# A minibinder against methylmalonyl-CoA mutase

The surface covered on the target, a methylmalonyl-CoA mutase from Actinomycetes, was a patch of loops and adjoining helices that mixed hydrophobic side chains, glycines and charged groups. All structures and effects on binding described here were computed, and none was measured.

Target sequence: MKRYKALIAKAGLDAHERGVHVVARGLRDSGFETVVLGLRTTPDRLVAAAVQEDVDVIGISSLAGGHMHFVKNVTAILREQDFDPVLVVGGVIPKEDLEALTQLGVDAVFGSGSLVQDMAETIRNLCDSKQTSDYVNEEITK

Starting binder sequence: GYYEDKLIEIGELLKEGKKSEARKALRNLIEEYARDNGYYGPEADESIDLIEEIVFDYFESYGDDAYDYIYDYKDQIVNFFDQIFNQ

Predicted starting complex, target first:
């Protein structure tokens, strides 16, 4: 089983985040290496840390709103850095935002009722698929 | 409410490119929030500094989107003031 690295941060201005640590613990228990970013995380600082750590996954948690602006800025910076990890968003996410998040490049969205084990399985499958897709594409171009 | 309306005014200053005025207005608003809610003394002063730094960093990180962020999430920004003062 490949050990993927996940960076987890909160979107927006929220001083308390037990949920982020619960998610990080659950991902660690599922075999991920995790990095949790704290209170001073802006989109540019998140991407800088993700690149520095060479993460496979960026997870953005939203309980207080602001995720659309946050995600928009994160994806723009990822594109500028030519860095393309699996990007997931979780928390209190209105259903009307799902299509817009997908169009921004979010690979999966998890609602507040999602089990961490299910999230870990989905994220692992996305990471595995990204590896498999790269391999298949390389074979085709030969 | 009153703080949310003042935040929108700060967003307008940012939209006009008046970053220094916006930051001063933000600090003044945080100080007013502290007084109105009974937060005094050295810990309150530290909280004011922290809120200003974090919130303005967020506004700057959004660039041209800062006004829209403030307009959409002003309630959450005011809640953040209270979260920091109560830590």
């Amino acid at each position: 089983m490949k050990r993927y690295k996940a960076l987890i941060a909160k979107a927006g201005l929220d001083a308390h985040e037990r949920g982020v640590h619960v998610v990080a613990r659950g991902l660690r228990d599922s075999g991920f290496e995790t990095v949790v970013l704290g209170l001073r995380t802006t989109p540019d600082r998140l991407v800088a840390a993700a690149v520095q750590e060479d993460v496979d996954v960026i997870g953005i948690s939203s309980l207080a709103g602001g995720h659309m602006h946050f995600v928009k800025n994160v994806t723009a910076i990822l594109r500028e850095q030519d860095f393309d990890p699996v990007l997931v968003v979780g928390g209190v996410i209105p259903k009307e935002d799902l299509e817009a998040l997908t169009q921004l490049g979010v690979d999966a969205v998890f609602g507040s009722g999602s089990l961490v084990q299910d999230m870990a399985e989905t994220i692992r499958n996305l990471c595995d698929s990204k590896q498999t897709s790269d391999y298949v594409n390389e074979e085709i171009t030969k | 409410g009153y703080y949310e309306d003042k935040l929108i005014e700060i967003g307008e200053l940012l939209k006009e490119g008046k970053k220094s005025e916006a930051r001063k207005a933000l600090r003044n608003l945080i100080e007013e929030y502290a007084r109105d809610n009974g937060y005094y003394g050295p810990e309150a002063d530290e909280s004011i500094d922290l809120i200003e730094e974090i919130v303005f960093d967020y506004f700057e990180s959004y660039g041209d989107d800062a006004y829209d962020y403030i307009y959409d999430y002003k309630d959450q920004i005011v809640n953040f003031f209270d979260q920091i003062f109560n830590q």

The 87-residue starting binder had no reliably predicted position on the target. Each mutant was compared with the parent sequence, meaning the best design up to that point. Mutations always refer to binder residues.

## The face of helix 4

Under Ile77 to Tyr, in helix 4, predicted binding to the target was worse. Neither the parent sequence nor the mutant docked convincingly, so contacts could not explain the cost of the larger, more polar side chain. Ile77 was retained.

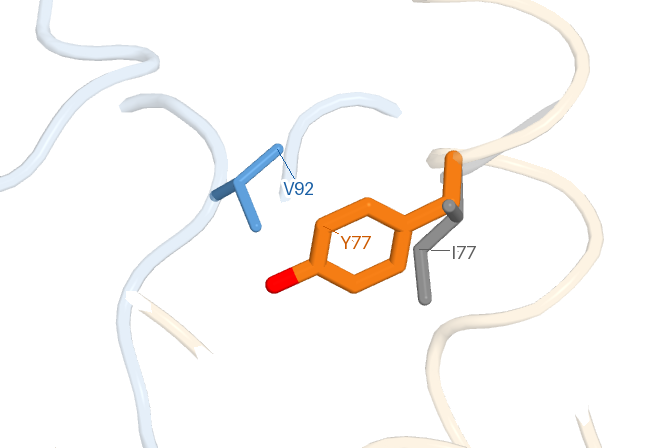
Ile77 to Tyr near target Val92, with the old binder overlaid on the new pose; in close-ups the old side chain is gray, the new one orange and target residues blue. Each close-up shows one of several predicted models, with close polar atoms joined by dashes; the text follows the consensus of the predictions, so the two can differ.

Once Glu53 to Asp and Phe80 to Arg were introduced, the design became a weaker binder in the prediction. The pair shortened an acid in helix 3 and replaced a ring in helix 4 with a positive charge. Placement remained uncertain, neither change could be singled out, and both were dropped.

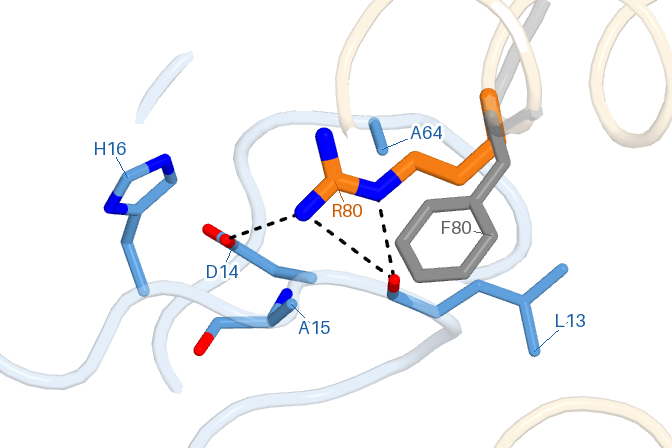
Phe80 to Arg with target Leu13, Asp14, Ala15, His16 and Ala64, the old binder overlaid on the new pose.

In the mutant combining Asp72 to Leu with Phe80 to Tyr, predicted target binding was diminished. Helix 4 had lost a charge at one position and gained a hydroxyl at the other. With still no dependable pose to interpret, the cause was unclear, and the parent sequence stayed.

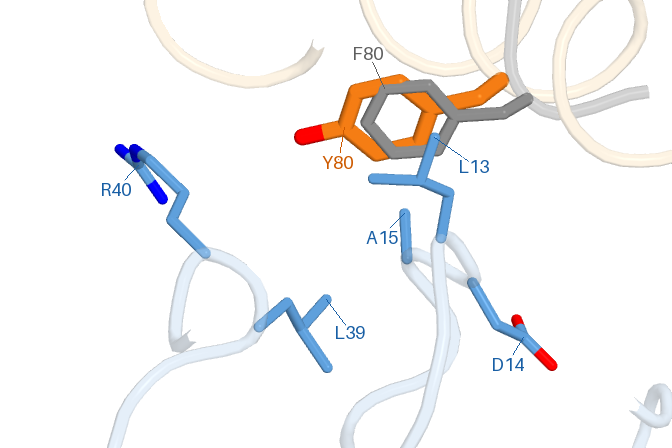
Phe80 to Tyr with target Leu13, Asp14, Ala15, Leu39 and Arg40.

Tyr73 to His seemed to help predicted binding greatly. The binder now took up a defined position, with His73 of helix 4 resting against target Gly66. Glycine leaves the backbone exposed, and the smaller imidazole ring may have fitted there more comfortably than a phenol. This mutant became the parent sequence.

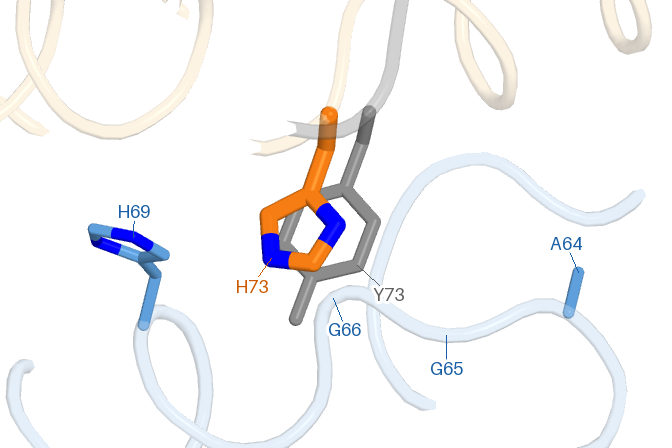
Tyr73 to His with target Ala64, Gly65, Gly66 and His69.

## Helix 3 and its neighbours in helix 4

Owing to Tyr58 to Leu and Asp72 to Glu, the modelled complex strengthened greatly. In helix 3, Tyr58 had lain against target Gly12, Leu13, Thr41, Thr42 and Phe70, with a hydrogen bond to the Thr41 backbone. Leu58 kept only Leu13, Thr42 and Phe70, while Glu72 hydrogen-bonded to target His69 just as Asp72 had.

Elsewhere, binder Tyr62 and Gln76 gained hydrogen bonds to the backbones of target Phe70 and Ala64, respectively. A compact leucine may have let both helices settle better, or the longer acid may have reached His69 more easily. The two mutations were not separated, and both were carried forward.

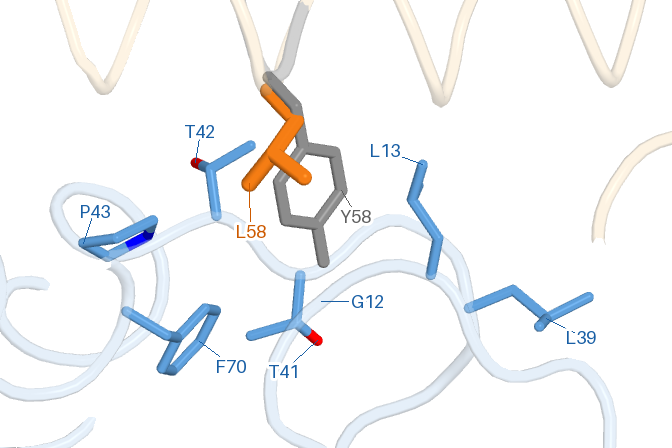
Tyr58 to Leu with target Gly12, Leu13, Leu39, Thr41, Thr42, Pro43 and Phe70.

Under Glu46 to Arg and Ile54 to Val, both in helix 3, predicted binding was essentially unaffected. Position 46 made no lasting contact with either side chain. Ile54 had touched target Leu39 and Arg40, whereas Val54 reached only Leu39. Binder Leu50 also came against Leu39, perhaps making up for the missing methyl group. The parent sequence was kept.

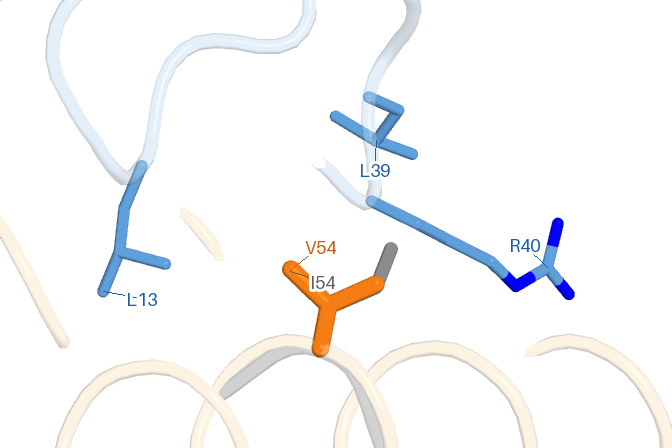
Ile54 to Val with target Leu13, Leu39 and Arg40.

Once Ile54 to Val, Tyr69 to Phe and His73 to Tyr were introduced together, the design was predicted to be a much weaker binder. Val54 left target Leu39 and Arg40 and only grazed Gly12. Binder position 69 moved from target His69 to Leu13, and position 73 from Gly66 to Gly65. Binder Val55 lost its contact with target Leu13, and Gln76 its bond to the Ala64 backbone.

These changes suggested that the whole binder had shifted. Tyr73 was a plausible cause given the earlier gain from histidine, although the loss of the Tyr69 hydroxyl could also have contributed. None of the mutations was kept.

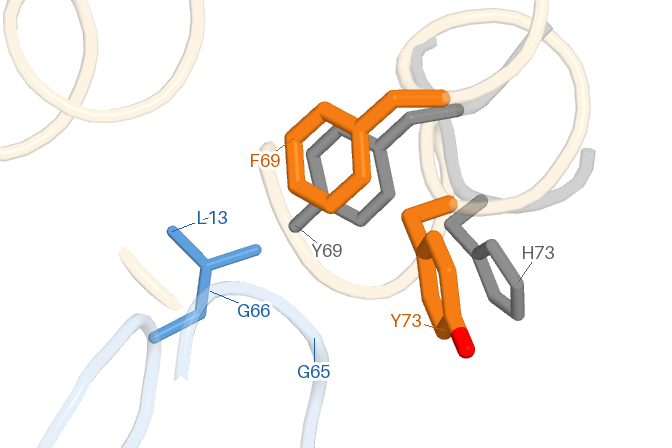
Tyr69 to Phe and His73 to Tyr with target Leu13, Gly65 and Gly66, the old binder overlaid on the new pose.

In the single mutant Glu46 to Arg, predicted target binding was preserved at about the same level. Neither residue engaged the target steadily, which probably explained why a charge reversal mattered so little. It also implied that Ile54 to Val had been roughly neutral in the earlier pair. Glu46 stayed.

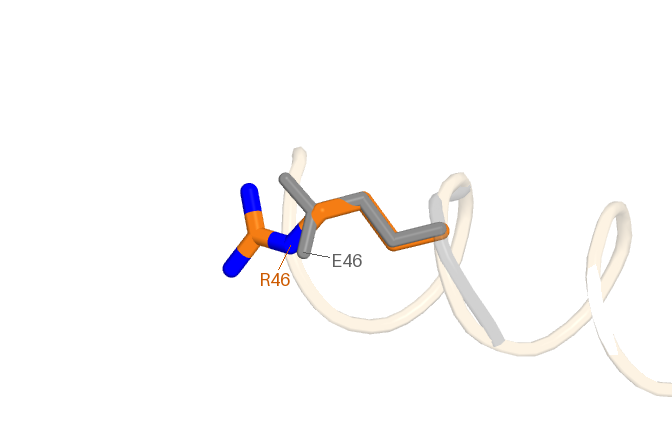
Glu46 to Arg, with no target residue close enough to be drawn.

## Helix 4 along the target loops

Phe80 to Leu seemed to hurt predicted binding severely. The phenyl ring had packed against target Leu13, Asp14, Ala15 and Leu39, bridging two loops. With leucine, the binder could no longer be placed reliably. Hydrophobicity alone was apparently insufficient here, and the mutation was discarded.

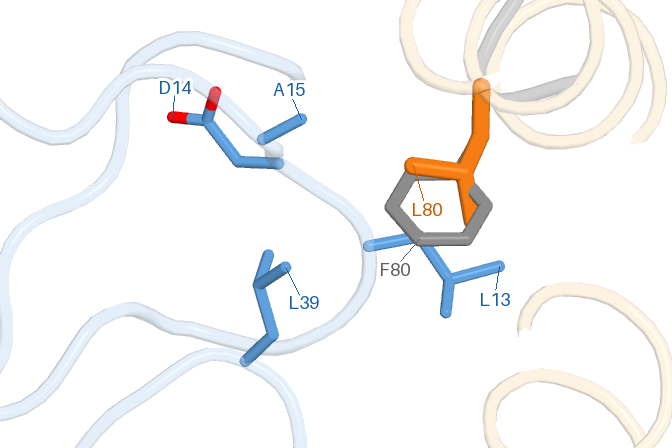
Phe80 to Leu with target Leu13, Asp14, Ala15 and Leu39, the mutant overlaid on the parent's pose.

Owing to Phe80 to Ile, the modelled complex weakened sharply. The defined pose was lost again, along with the ring's contacts to the same two loops. Two differently branched aliphatic side chains had now failed to replace phenylalanine, suggesting that the site needed its reach and broad, flat face. Phe80 was retained.

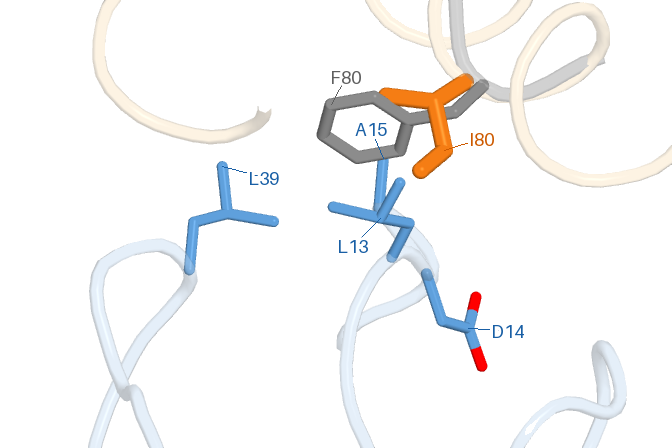
Phe80 to Ile with target Leu13, Asp14, Ala15 and Leu39, the mutant overlaid on the parent's pose.

Under His73 to Tyr and Gln76 to Asn, predicted binding was far worse. Tyr73 spread over target Gly65, Gly66 and His69, where histidine had touched only Gly66. Asn76 kept the hydrogen bond to the Ala64 backbone but lost glutamine's packing on Ala64 and Gly65. A bulkier ring and a shorter amide may together have held helix 4 less snugly against this loop, despite the wider contact at position 73. Both were dropped.

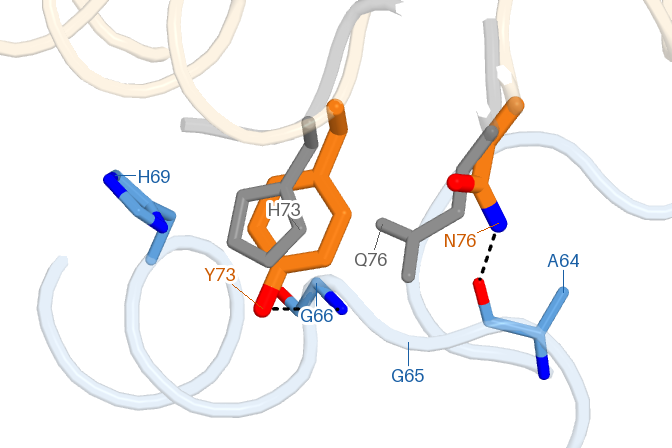
His73 to Tyr and Gln76 to Asn with target Ala64, Gly65, Gly66 and His69.

## Helix 3 beside target Leu39 and Arg40

Once Glu12 to Gln, Asn28 to Asp and Ile54 to Val were introduced, the design became a tighter binder in the prediction. Positions 12 and 28, in helices 1 and 2, had no persistent target contact before or after. Val54 kept isoleucine's contacts with target Leu39 and Arg40. Binder Leu50 gained target Leu39, while Leu58 lost target Thr42.

The contacts did not clearly explain the gain. Valine had looked neutral earlier, so an indirect effect of the other mutations was possible but unproven. All three entered the parent sequence.

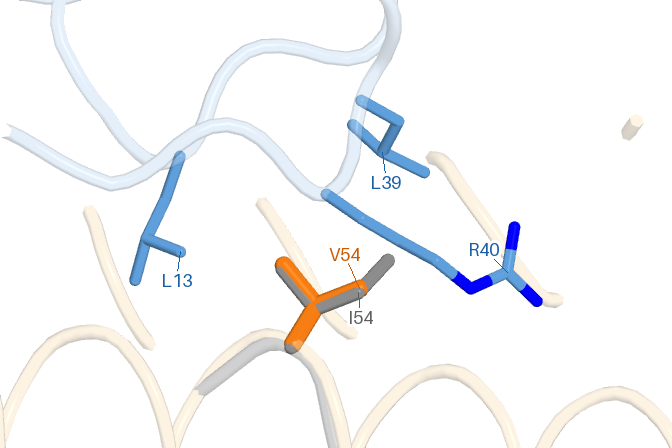
Ile54 to Val with target Leu13, Leu39 and Arg40.

In the mutant carrying Val54 to Ile and Glu72 to Asp, predicted target binding was diminished. Position 54 still lay against target Leu39 and Arg40, and position 72 still hydrogen-bonded to His69. Binder Leu58 regained target Thr42, and Leu50 lost Leu39. Since isoleucine and valine had seemed interchangeable before, the shorter acid may have been responsible, though the contacts did not settle it. The parent sequence stayed.

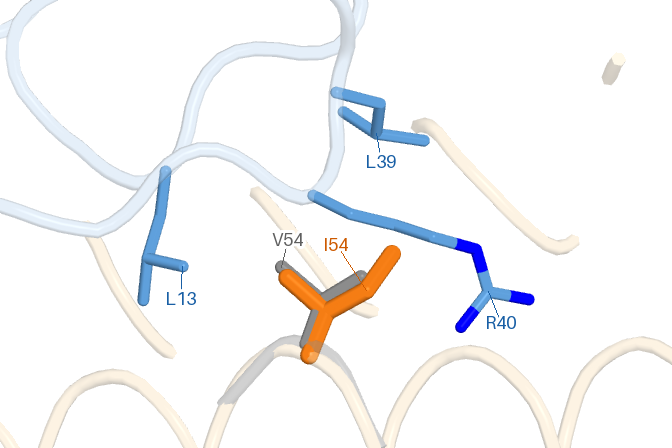
Val54 to Ile with target Leu13, Leu39 and Arg40.

Glu53 to Thr together with Glu72 to Lys seemed to hurt predicted binding badly. The salt bridge from Glu53 to target Arg40 gave way to simple packing, and Lys72 only brushed His69, to which glutamate had hydrogen-bonded. Hydrogen bonds from binder Ser61, Tyr62 and Asp65 to target Asp44, the Phe70 backbone and His69, respectively, also disappeared.

Binder Asp68 picked up a bond to target His69 and Phe80 a contact with Ala15, but these evidently did not compensate. Removing both acids probably loosened the polar network, and neither mutation was kept.

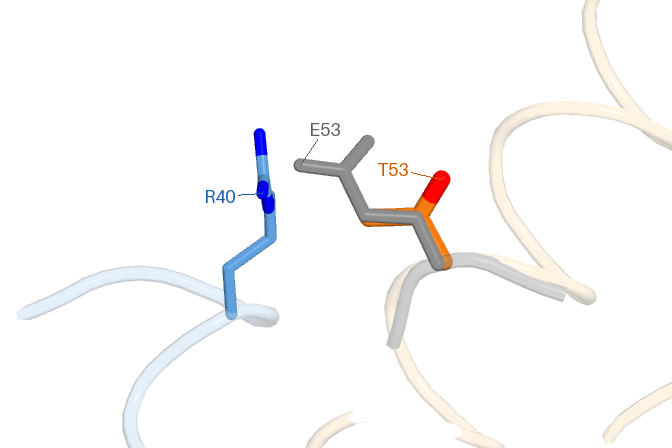
Glu53 to Thr with target Arg40.

Owing to Glu53 to Asp and Leu58 to Arg, the modelled complex weakened greatly and no longer had a trustworthy pose. Glu53 had paired with target Arg40, and Leu58 had sat against Leu13 and Phe70. Aspartate may have been too short for the salt bridge, and arginine would have put a charge on a hydrophobic patch. Their shares could not be separated, and both were discarded.

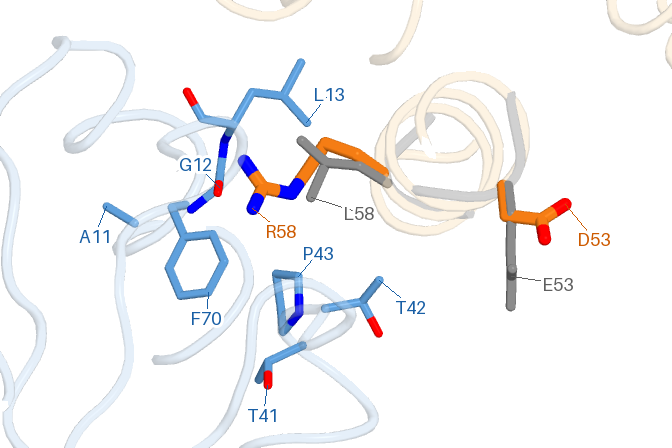
Leu58 to Arg and Glu53 to Asp with target residues including Leu13, Thr42 and Phe70, the mutant overlaid on the parent's pose.

Under Val54 to Tyr, His73 to Asn and Phe80 to Gly, predicted binding was far worse. Docking became uncertain, leaving no dependable counterpart to the contacts of Val54 with target Leu39 and Arg40, His73 with Gly66, or Phe80 with Leu13, Asp14 and Leu39. The earlier single mutants suggested that losing the Phe80 ring could have been enough, so little was learned about the other two changes. The parent sequence was retained.

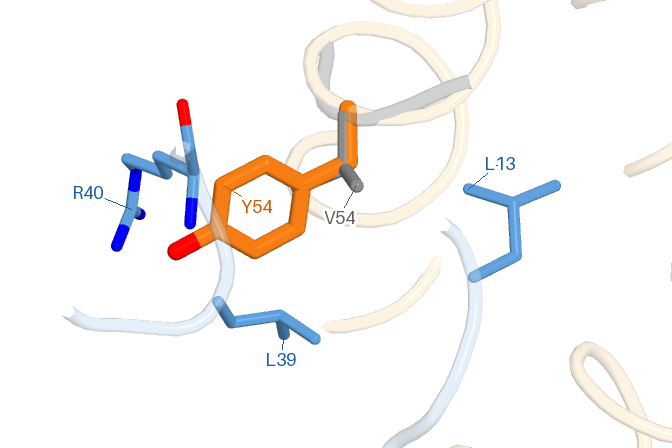
Val54 to Tyr with target Leu13, Leu39 and Arg40, the mutant overlaid on the parent's pose.

## What the target surface favored

The best design carried Glu12 to Gln, Asn28 to Asp, Ile54 to Val, Tyr58 to Leu, Asp72 to Glu and Tyr73 to His. Its predicted binding was far better than that of the starting binder, and its interface was modelled with confidence.

Final binder sequence: GYYEDKLIEIGQLLKEGKKSEARKALRDLIEEYARDNGYYGPEADESIDLIEEVVFDLFESYGDDAYDYIYEHKDQIVNFFDQIFNQ

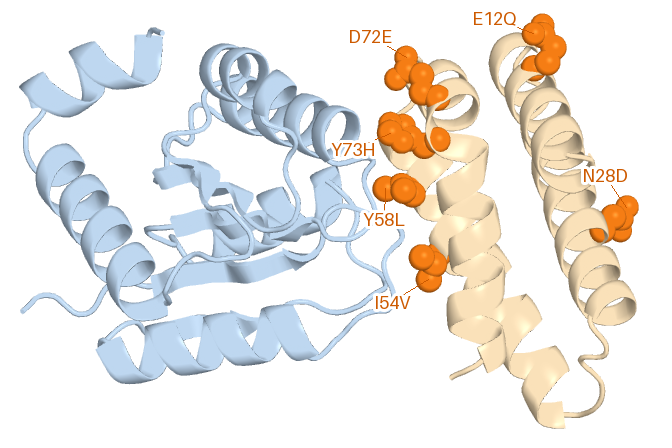
The final complex, with the target pale blue, the binder pale orange and side chains that differ from the start shown as orange spheres.

The predictions favored hydrophobic cover for target Leu13, Leu39 and Phe70, supplied by binder Leu50, Val54, Val55, Leu58, Ile77 and Phe80. Single mutants gave the clearest support for phenylalanine at position 80 and for histidine over tyrosine at position 73, against target Gly66. Leucine at 58 was supported only in combination, and position 54 accepted valine or isoleucine.

Around this core, the models favored acids facing the target's basic and polar groups: Glu53 at Arg40, Asp57 at Arg45, Asp65 at Lys72, Asn73 and His69, and Glu72 at His69. Binder Ser61 hydrogen-bonded to target Asp44, while Tyr62, Gln76 and Gln83 bonded to the target backbone. Several of these positions were never varied, so their roles rested on the modelled structure alone.

The predictions argued most directly against leucine or isoleucine at 80 and tyrosine at 73. On the weaker evidence of combined mutations, they also argued against arginine at 58, a shorter amide at 76, and shortening or removing the acids at 53 and 72.